The target was a bacterial YozE SAM-like domain-containing protein.

Target sequence: MTFYNFIMGFQNDNTPFGILAEHVSEDKAFPRLEERHQVIRAYVMSNYTDHQLIETTNRAISLYMAN

Starting binder sequence: MKIKDLKIKGIFLTFELVDGKLKKTLNLFVPLPKEKYKDKSDEEIIKEVLKEIKDIIELAKKLGLDKPKEIFVARNKEGSIIVNFYFSNEEENQ

In silico complex, binder last:
């Protein structure tokens, strides 16, 4: 499962994961086919500036890796 | 509900040196059976899970993470329910 498809499972949820999902859905450059958590982390660290979104991404990656 | 009946996905403890300061985080995910919890409020779910993870809360306190920075109940499109407990000693900045 790609990280994009994983996080889109929380779209419309009123939580930090839902907020991340919505932001990611609006990001046309997001690596939507990527399954490697290291690439997702590097992308977000390089392209996002909102500290809460970056923090939420790291929390979501932890859950994604546990699958 | 007992801890052994919780299928905790993981406890992620990290230590990072950022600008000479030690950043500590503890990130806990507790998945719940959806049929039992689908009709419960977030507050009821959190209260029940807190009773079962007291040992982990005490461990966090011993690491200098006195209280969760954030707790939420996430629900995905498939109806899965996951409680996230997030501890960090990092102060929020803009």
């Amino acid at each position: 499962m790609t990280f994009y498809n994983f996080i889109m499972g929380f779209q419309n949820d009123n939580t930090p994961f839902g907020i991340l999902a919505e932001h990611v859905s609006e990001d046309k450059a997001f690596p939507r086919l990527e399954e490697r958590h290291q690439v997702i982390r590097a992308y977000v660290m390089s392209n996002y500036t909102d500290h809460q979104l970056i923090e939420t991404t790291n929390r979501a990656i932890s859950l994604y890796m546990a699958n | 509900m007992k801890i052994k009946d919780l299928k905790i996905k993981g406890i992620f403890l990290t230590f990072e040196l950022v600008d000479g300061k030690l950043k500590k985080t503890l990130n806990l995910f507790v998945p719940l059976p959806k049929e039992k919890y689908k009709d419960k409020s977030d507050e009821e779910i959190i209260k029940e899970v807190l009773k079962e993870i007291k040992d982990i809360i005490e461990l966090a306190k011993k690491l200098g993470l006195d209280k969760p920075k954030e707790i939420f109940v996430a629900r995905n499109k498939e109806g899965s329910i996951i409680v996230n407990f997030y501890f960090s000693n990092e102060e929020e900045n803009q």

All structures and binding effects described here were predicted by computation, and none should be taken as an experimental finding.

The first trial changed the binder's Asn76 to Pro, and the predicted hold on the target tightened. In this binder loop, asparagine had rested against the target's Gly9 and Phe10, whereas proline touched only Phe10. Proline restricts the backbone and offers a nonpolar ring to an aromatic neighbor, either of which may have helped. The substitution was carried forward.

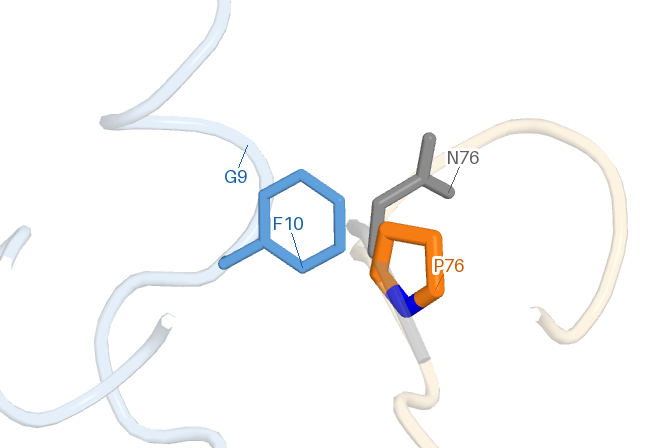
Asn76 to Pro beside the target's Gly9 and Phe10, with the old side chain gray, the new one orange and target residues blue. Each close-up shows one of several predicted models, with close polar atoms joined by dashes; some don't hold up in repeat predictions, and the text doesn't count them.

Predicted affinity after Leu13 to Ile, Pro31 to Glu and Glu70 to Asp stood far above that of the best design so far. Binder positions 13 and 31, on the first and second strands, had no lasting target contact before or after. On the third strand, Asp70 kept glutamate's salt bridge to the target's Arg59 and also packed against it. The shorter acid may have fitted more closely, though the other substitutions could have helped through the fold. All three were kept.

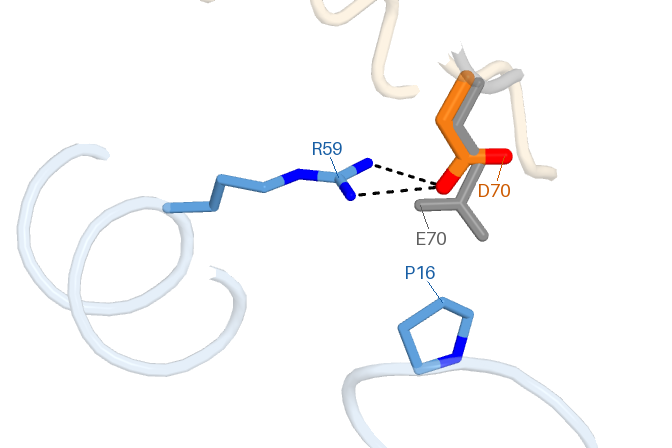
Glu70 to Asp, shown with the target's Pro16 and Arg59.

The variant with Asn27 to Phe, Phe29 to Tyr and Arg75 to Phe showed much poorer predicted binding. On the binder's second strand, Phe27 still touched the target's Arg59 and Ser62 but could not make asparagine's hydrogen bond to the serine. Tyr29 gained a hydrogen bond to the Arg59 backbone while losing contact with the target's Phe17. Loop position 75 kept its backbone hydrogen bond to the target's Asp13. No single substitution could be blamed, and all were dropped.

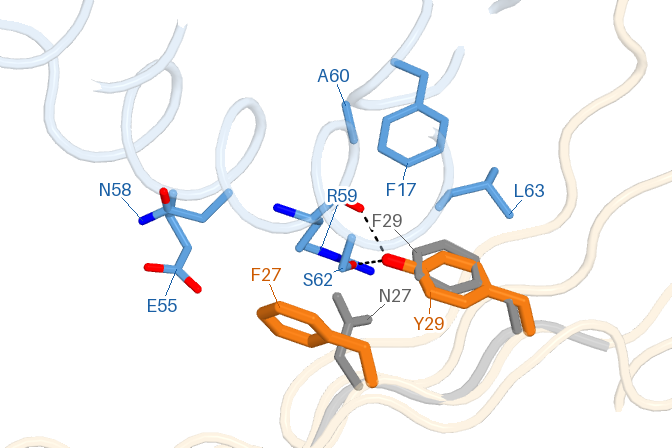
Phe29 to Tyr and Asn27 to Phe among target residues including Phe17, Arg59, Ser62 and Leu63.

The next trial changed Leu50 to Glu, Asp70 to Glu and Asn84 to Gly, and the modelled hold became much looser. Binder position 50, in a helix, made no stable target contact either way. Glu70 kept the salt bridge to the target's Arg59 but packed against the target's Pro16 instead. Glycine removed the hydrogen bond from the binder's fourth strand to Arg59, and the binder's Phe72 also lost touch with that arginine. Weaker support around Arg59 was a plausible cause, though glycine can also destabilize a strand.

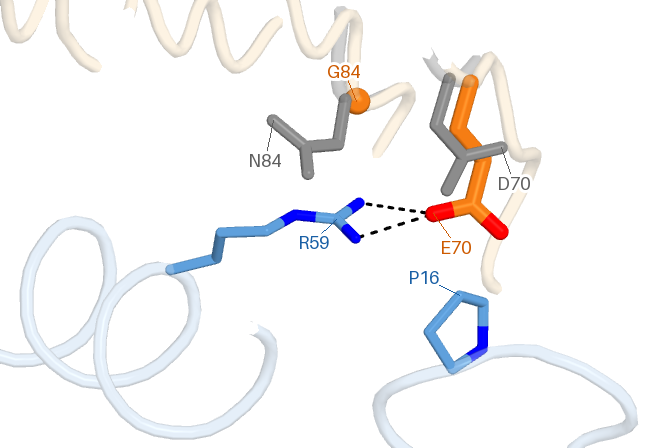
Asp70 to Glu and Asn84 to Gly near the target's Pro16 and Arg59.

With Asp70 to Asn, Ile82 to Asn and Tyr86 to Thr, computed affinity fell far below that of the best design so far. The variant could not be placed reliably on the target, so only the old contacts offered clues. The substitutions removed a charge paired with the target's Arg59, a hydrophobic side chain against its Leu63, and a ring lying against its Glu55 and Arg59. Any of these losses might have mattered.

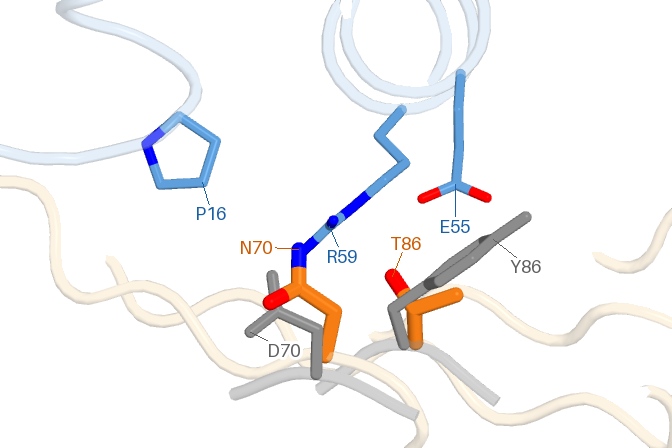
Tyr86 to Thr and Asp70 to Asn, laid onto the earlier design's pose, with the target's Pro16, Glu55 and Arg59.

The Asp70 to Leu variant showed far weaker predicted binding. Leucine resembles aspartate in shape but has no charge, and it only grazed the target's Pro16 and Arg59. The salt bridge vanished, along with the contact from the binder's Phe72 and the hydrogen bond from its Asn84 to Arg59. This lone substitution suggested that the acid helped hold the arginine where other binder residues could reach it.

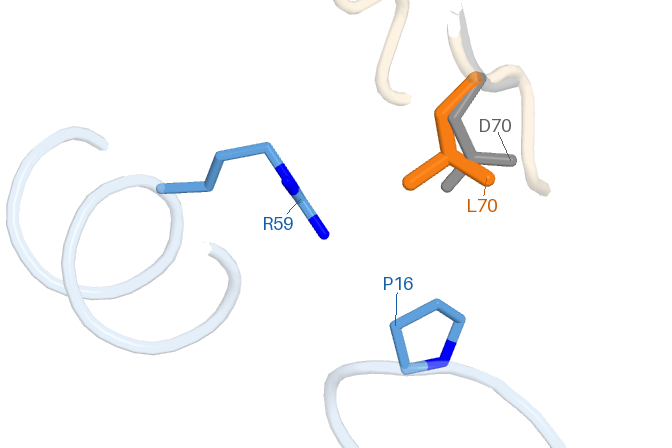
Asp70 to Leu beside the target's Pro16 and Arg59.

Changing Phe12 to Met, Asp70 to Arg and Pro76 to Lys greatly loosened the predicted hold. No trustworthy arrangement of the complex emerged. Previously, Phe12 on the binder's first strand had covered the target's Ser62 and Ala66, and Pro76 had met the target's Phe10. Arginine at binder position 70 would be expected to repel the target's Arg59, although its effect could not be separated from the others.

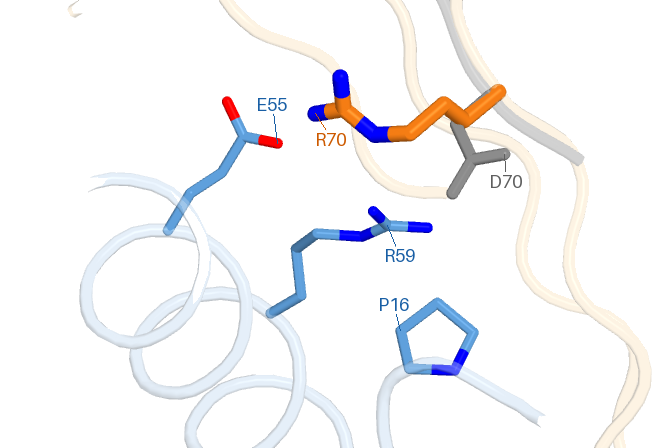
Asp70 to Arg, laid onto the earlier design's pose, near the target's Pro16, Glu55 and Arg59.

After Asn84 to Asp, predicted affinity stood above that of the best design so far. The hydrogen bond from this fourth-strand position to the target's Arg59 became a salt bridge, and the binder's Phe29 gained contact with the same arginine. Aspartate adds charge with almost no change in size, so it probably strengthened the pairing without crowding it. Arg59 now had both of the binder's Asp70 and Asp84 as partners, and the substitution was retained.

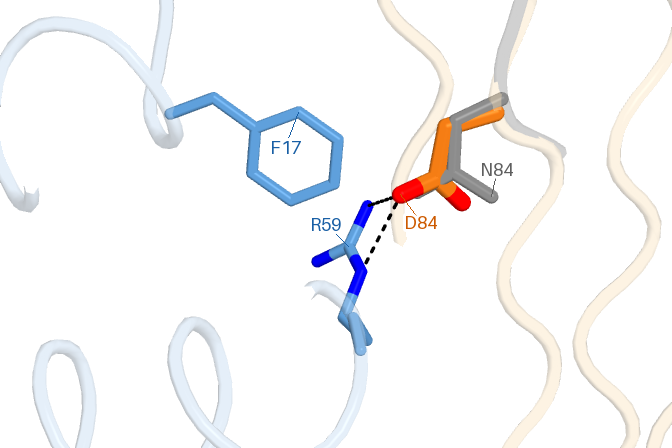
Asn84 to Asp with the target's Phe17 and Arg59.

The Phe72 to Tyr variant showed much poorer modelled binding. From the binder's third strand, phenylalanine had nestled against the target's Thr15, Pro16, Phe17 and Arg59, but tyrosine reached only Pro16. The binder's Asn27, Phe29 and Asp70 also stopped packing against Arg59, and Asp70 came near the target's similarly charged Glu55. The site apparently had little room for even an added hydroxyl.

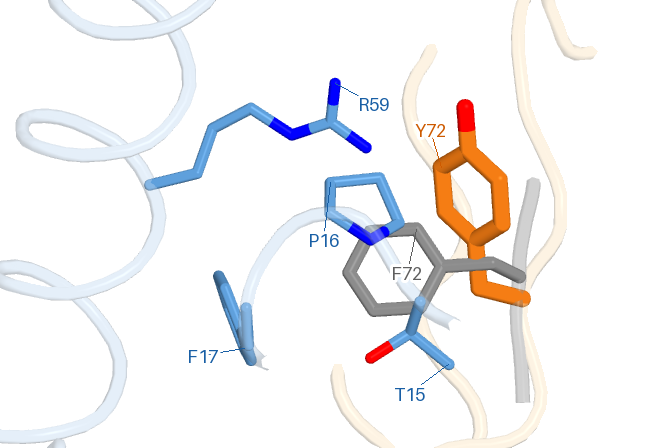
Phe72 to Tyr among the target's Thr15, Pro16, Phe17 and Arg59.

The next change was Tyr86 to Phe, and the predicted hold was neither appreciably tighter nor looser. Either ring, projecting from the binder's fourth strand, lay against the target's Glu55 and Arg59. Long charged side chains have nonpolar stems that can support a ring, and the hydroxyl seemed dispensable here. The best design so far kept its tyrosine.

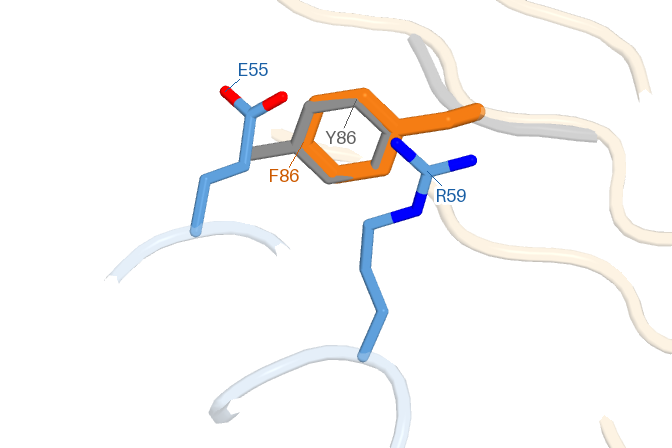
Tyr86 to Phe beside the target's Glu55 and Arg59.

Expected affinity after Phe29 to Leu, Arg75 to Tyr and Tyr86 to Val stood far below that of the best design so far. How this variant would sit on the target was uncertain. The binder's Phe29 had spanned the target's Phe17, Arg59, Ser62 and Leu63, while Tyr86 had covered Glu55 and Arg59. Smaller aliphatic side chains may have left gaps, though the loss of the binder's Arg75, whose link to the target's Asp13 was a backbone hydrogen bond, could also have contributed.

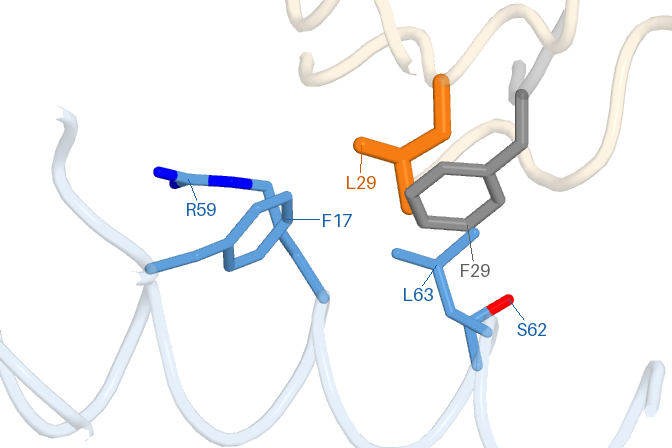
Phe29 to Leu with the target's Phe17, Arg59, Ser62 and Leu63.

The variant combining Phe72 to Trp, Arg75 to Tyr and Asp84 to Glu showed far poorer predicted binding. The binder's Trp72 still met the target's Thr15, Pro16 and Phe17, but no longer Arg59. Tyr75 preserved the backbone hydrogen bond and Glu84 the salt bridge, yet the binder's Asn27, Phe29 and Asp70 all ceased packing against Arg59. The same losses had followed tyrosine at position 72, which hinted at excess bulk there, although the longer acid might have shared responsibility.

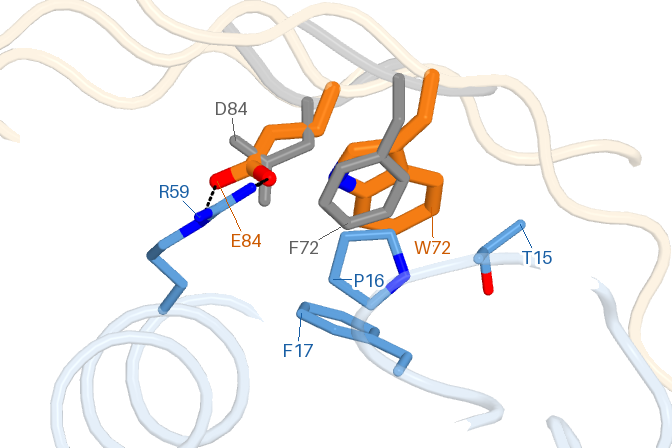
Phe72 to Trp and Asp84 to Glu near the target's Thr15, Pro16, Phe17 and Arg59.

Another trial changed Phe29 to Ser, Lys69 to Tyr and Lys77 to Gln, and the computed hold was much looser. The binder's Ser29 merely brushed the target's Leu63, giving up the ring's broad contact. Tyr69, on the third strand, lost lysine's salt bridge to the target's Glu55, while Gln77 kept the loop's backbone-to-backbone hydrogen bond with the target's Gly9. The binder's Lys9 also lost its hydrogen bond to the target's Asn67. New contacts elsewhere evidently did not compensate.

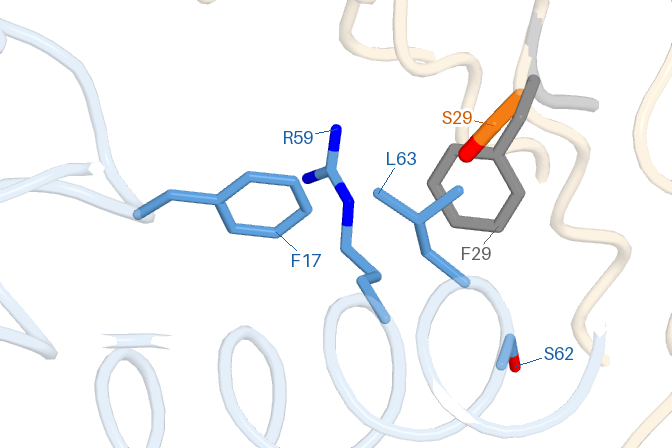
Phe29 to Ser facing the target's Phe17, Arg59, Ser62 and Leu63.

Predicted affinity after Phe29 to Trp lay far below that of the best design so far. The larger ring touched the target's Ser62 and Leu63 but missed Phe17 and Arg59. The binder's Phe12 also left the target's Ala66, and its Ile82 left Leu63, as though tryptophan had propped the surfaces apart. Since smaller replacements had also appeared only in poorer variants, this site seemed to favor phenylalanine's particular shape.

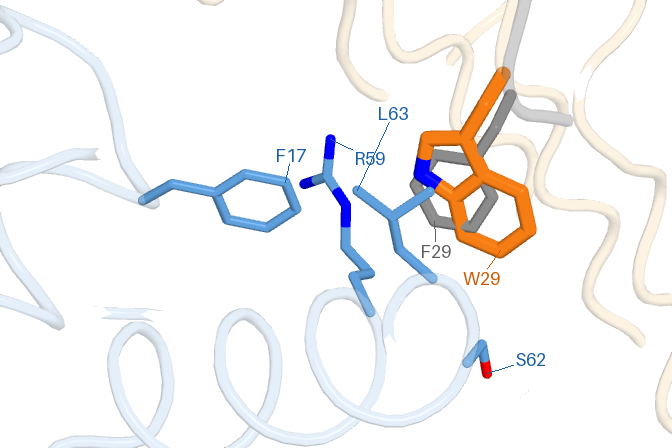
Phe29 to Trp against the target's Phe17, Arg59, Ser62 and Leu63.

The Asn27 to Leu variant showed poorer predicted binding. Both side chains packed against the target's Arg59, so the direct contact did not explain the decline. Elsewhere, the binder's Phe29 lost Arg59 and its Phe12 lost the target's Ala66. A small polar residue may have suited this spot beside a charged group better than either leucine or the phenylalanine tried earlier.

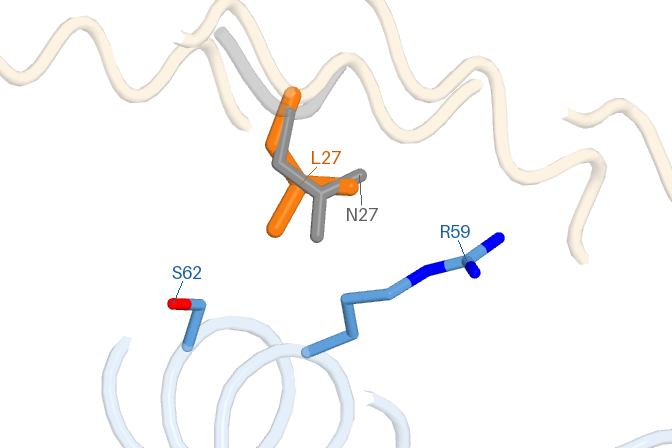
Asn27 to Leu near the target's Arg59 and Ser62.

Changing Asp84 to Ala loosened the modelled hold. Alanine scarcely reached the target's Arg59, the salt bridge disappeared, and the binder's Phe29 and Phe72 both lost contact with the arginine. New hydrogen bonds from the binder's Asn27 to Arg59 and from its Tyr86 to the target's Glu55 did not make up the difference. Like Asp70, Asp84 appeared to organize the packing around Arg59 as well as pairing with its charge.

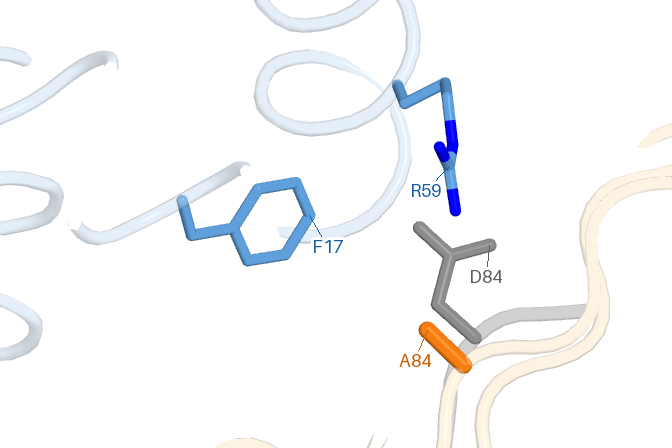
Asp84 to Ala with the target's Phe17 and Arg59.

The best design overall carried Leu13 to Ile, Pro31 to Glu, Glu70 to Asp, Asn76 to Pro and Asn84 to Asp. It was predicted to bind far better than the starting design, and its interface was modelled with confidence.

Final binder sequence: MKIKDLKIKGIFITFELVDGKLKKTLNLFVELPKEKYKDKSDEEIIKEVLKEIKDIIELAKKLGLDKPKDIFVARPKEGSIIVDFYFSNEEENQ

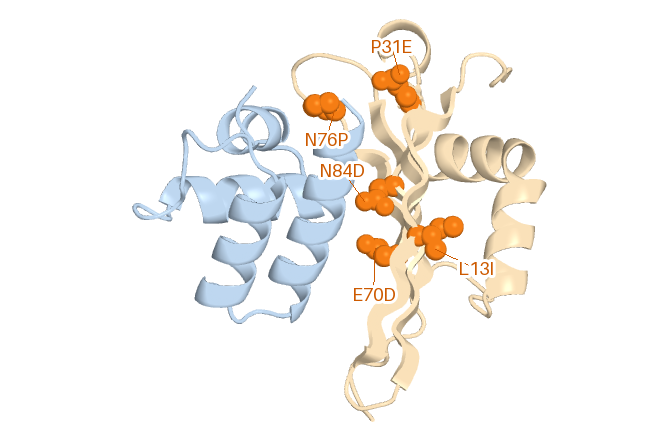
The whole final complex, with the target pale blue, the binder pale orange and side chains that differ from the start as orange spheres.

Above all, the predictions favored a binder that surrounded the target's Arg59 with short acids and closely fitted rings. That meant aspartates at binder positions 70 and 84, and phenylalanines at 29 and 72, which also reached the target's Phe17 and neighboring nonpolar surface. Asparagine was preferred at binder position 27, and either tyrosine or phenylalanine served at 86. Proline was favored in the binder loop at 76, against the target's Phe10.

Around this center, the binder's Phe12 and Ile82 covered the target's helix at Ser62, Leu63 and Ala66, its Lys9 bonded to the target's Asn67, and its Lys69 paired with the target's Glu55. Backbone hydrogen bonds tied binder positions 75 and 77 to the target's Asp13 and Gly9. None of these binder positions was tested alone, so their side-chain preferences remained less certain.

The predictions argued against removing either negative charge beside the target's Arg59, enlarging the ring at binder position 29 or 72, or making position 27 hydrophobic. Longer acids at 70 or 84, a positive charge at 70, and smaller, nonaromatic side chains at 29 or 86 also looked unfavorable, though that evidence came only from combined substitutions.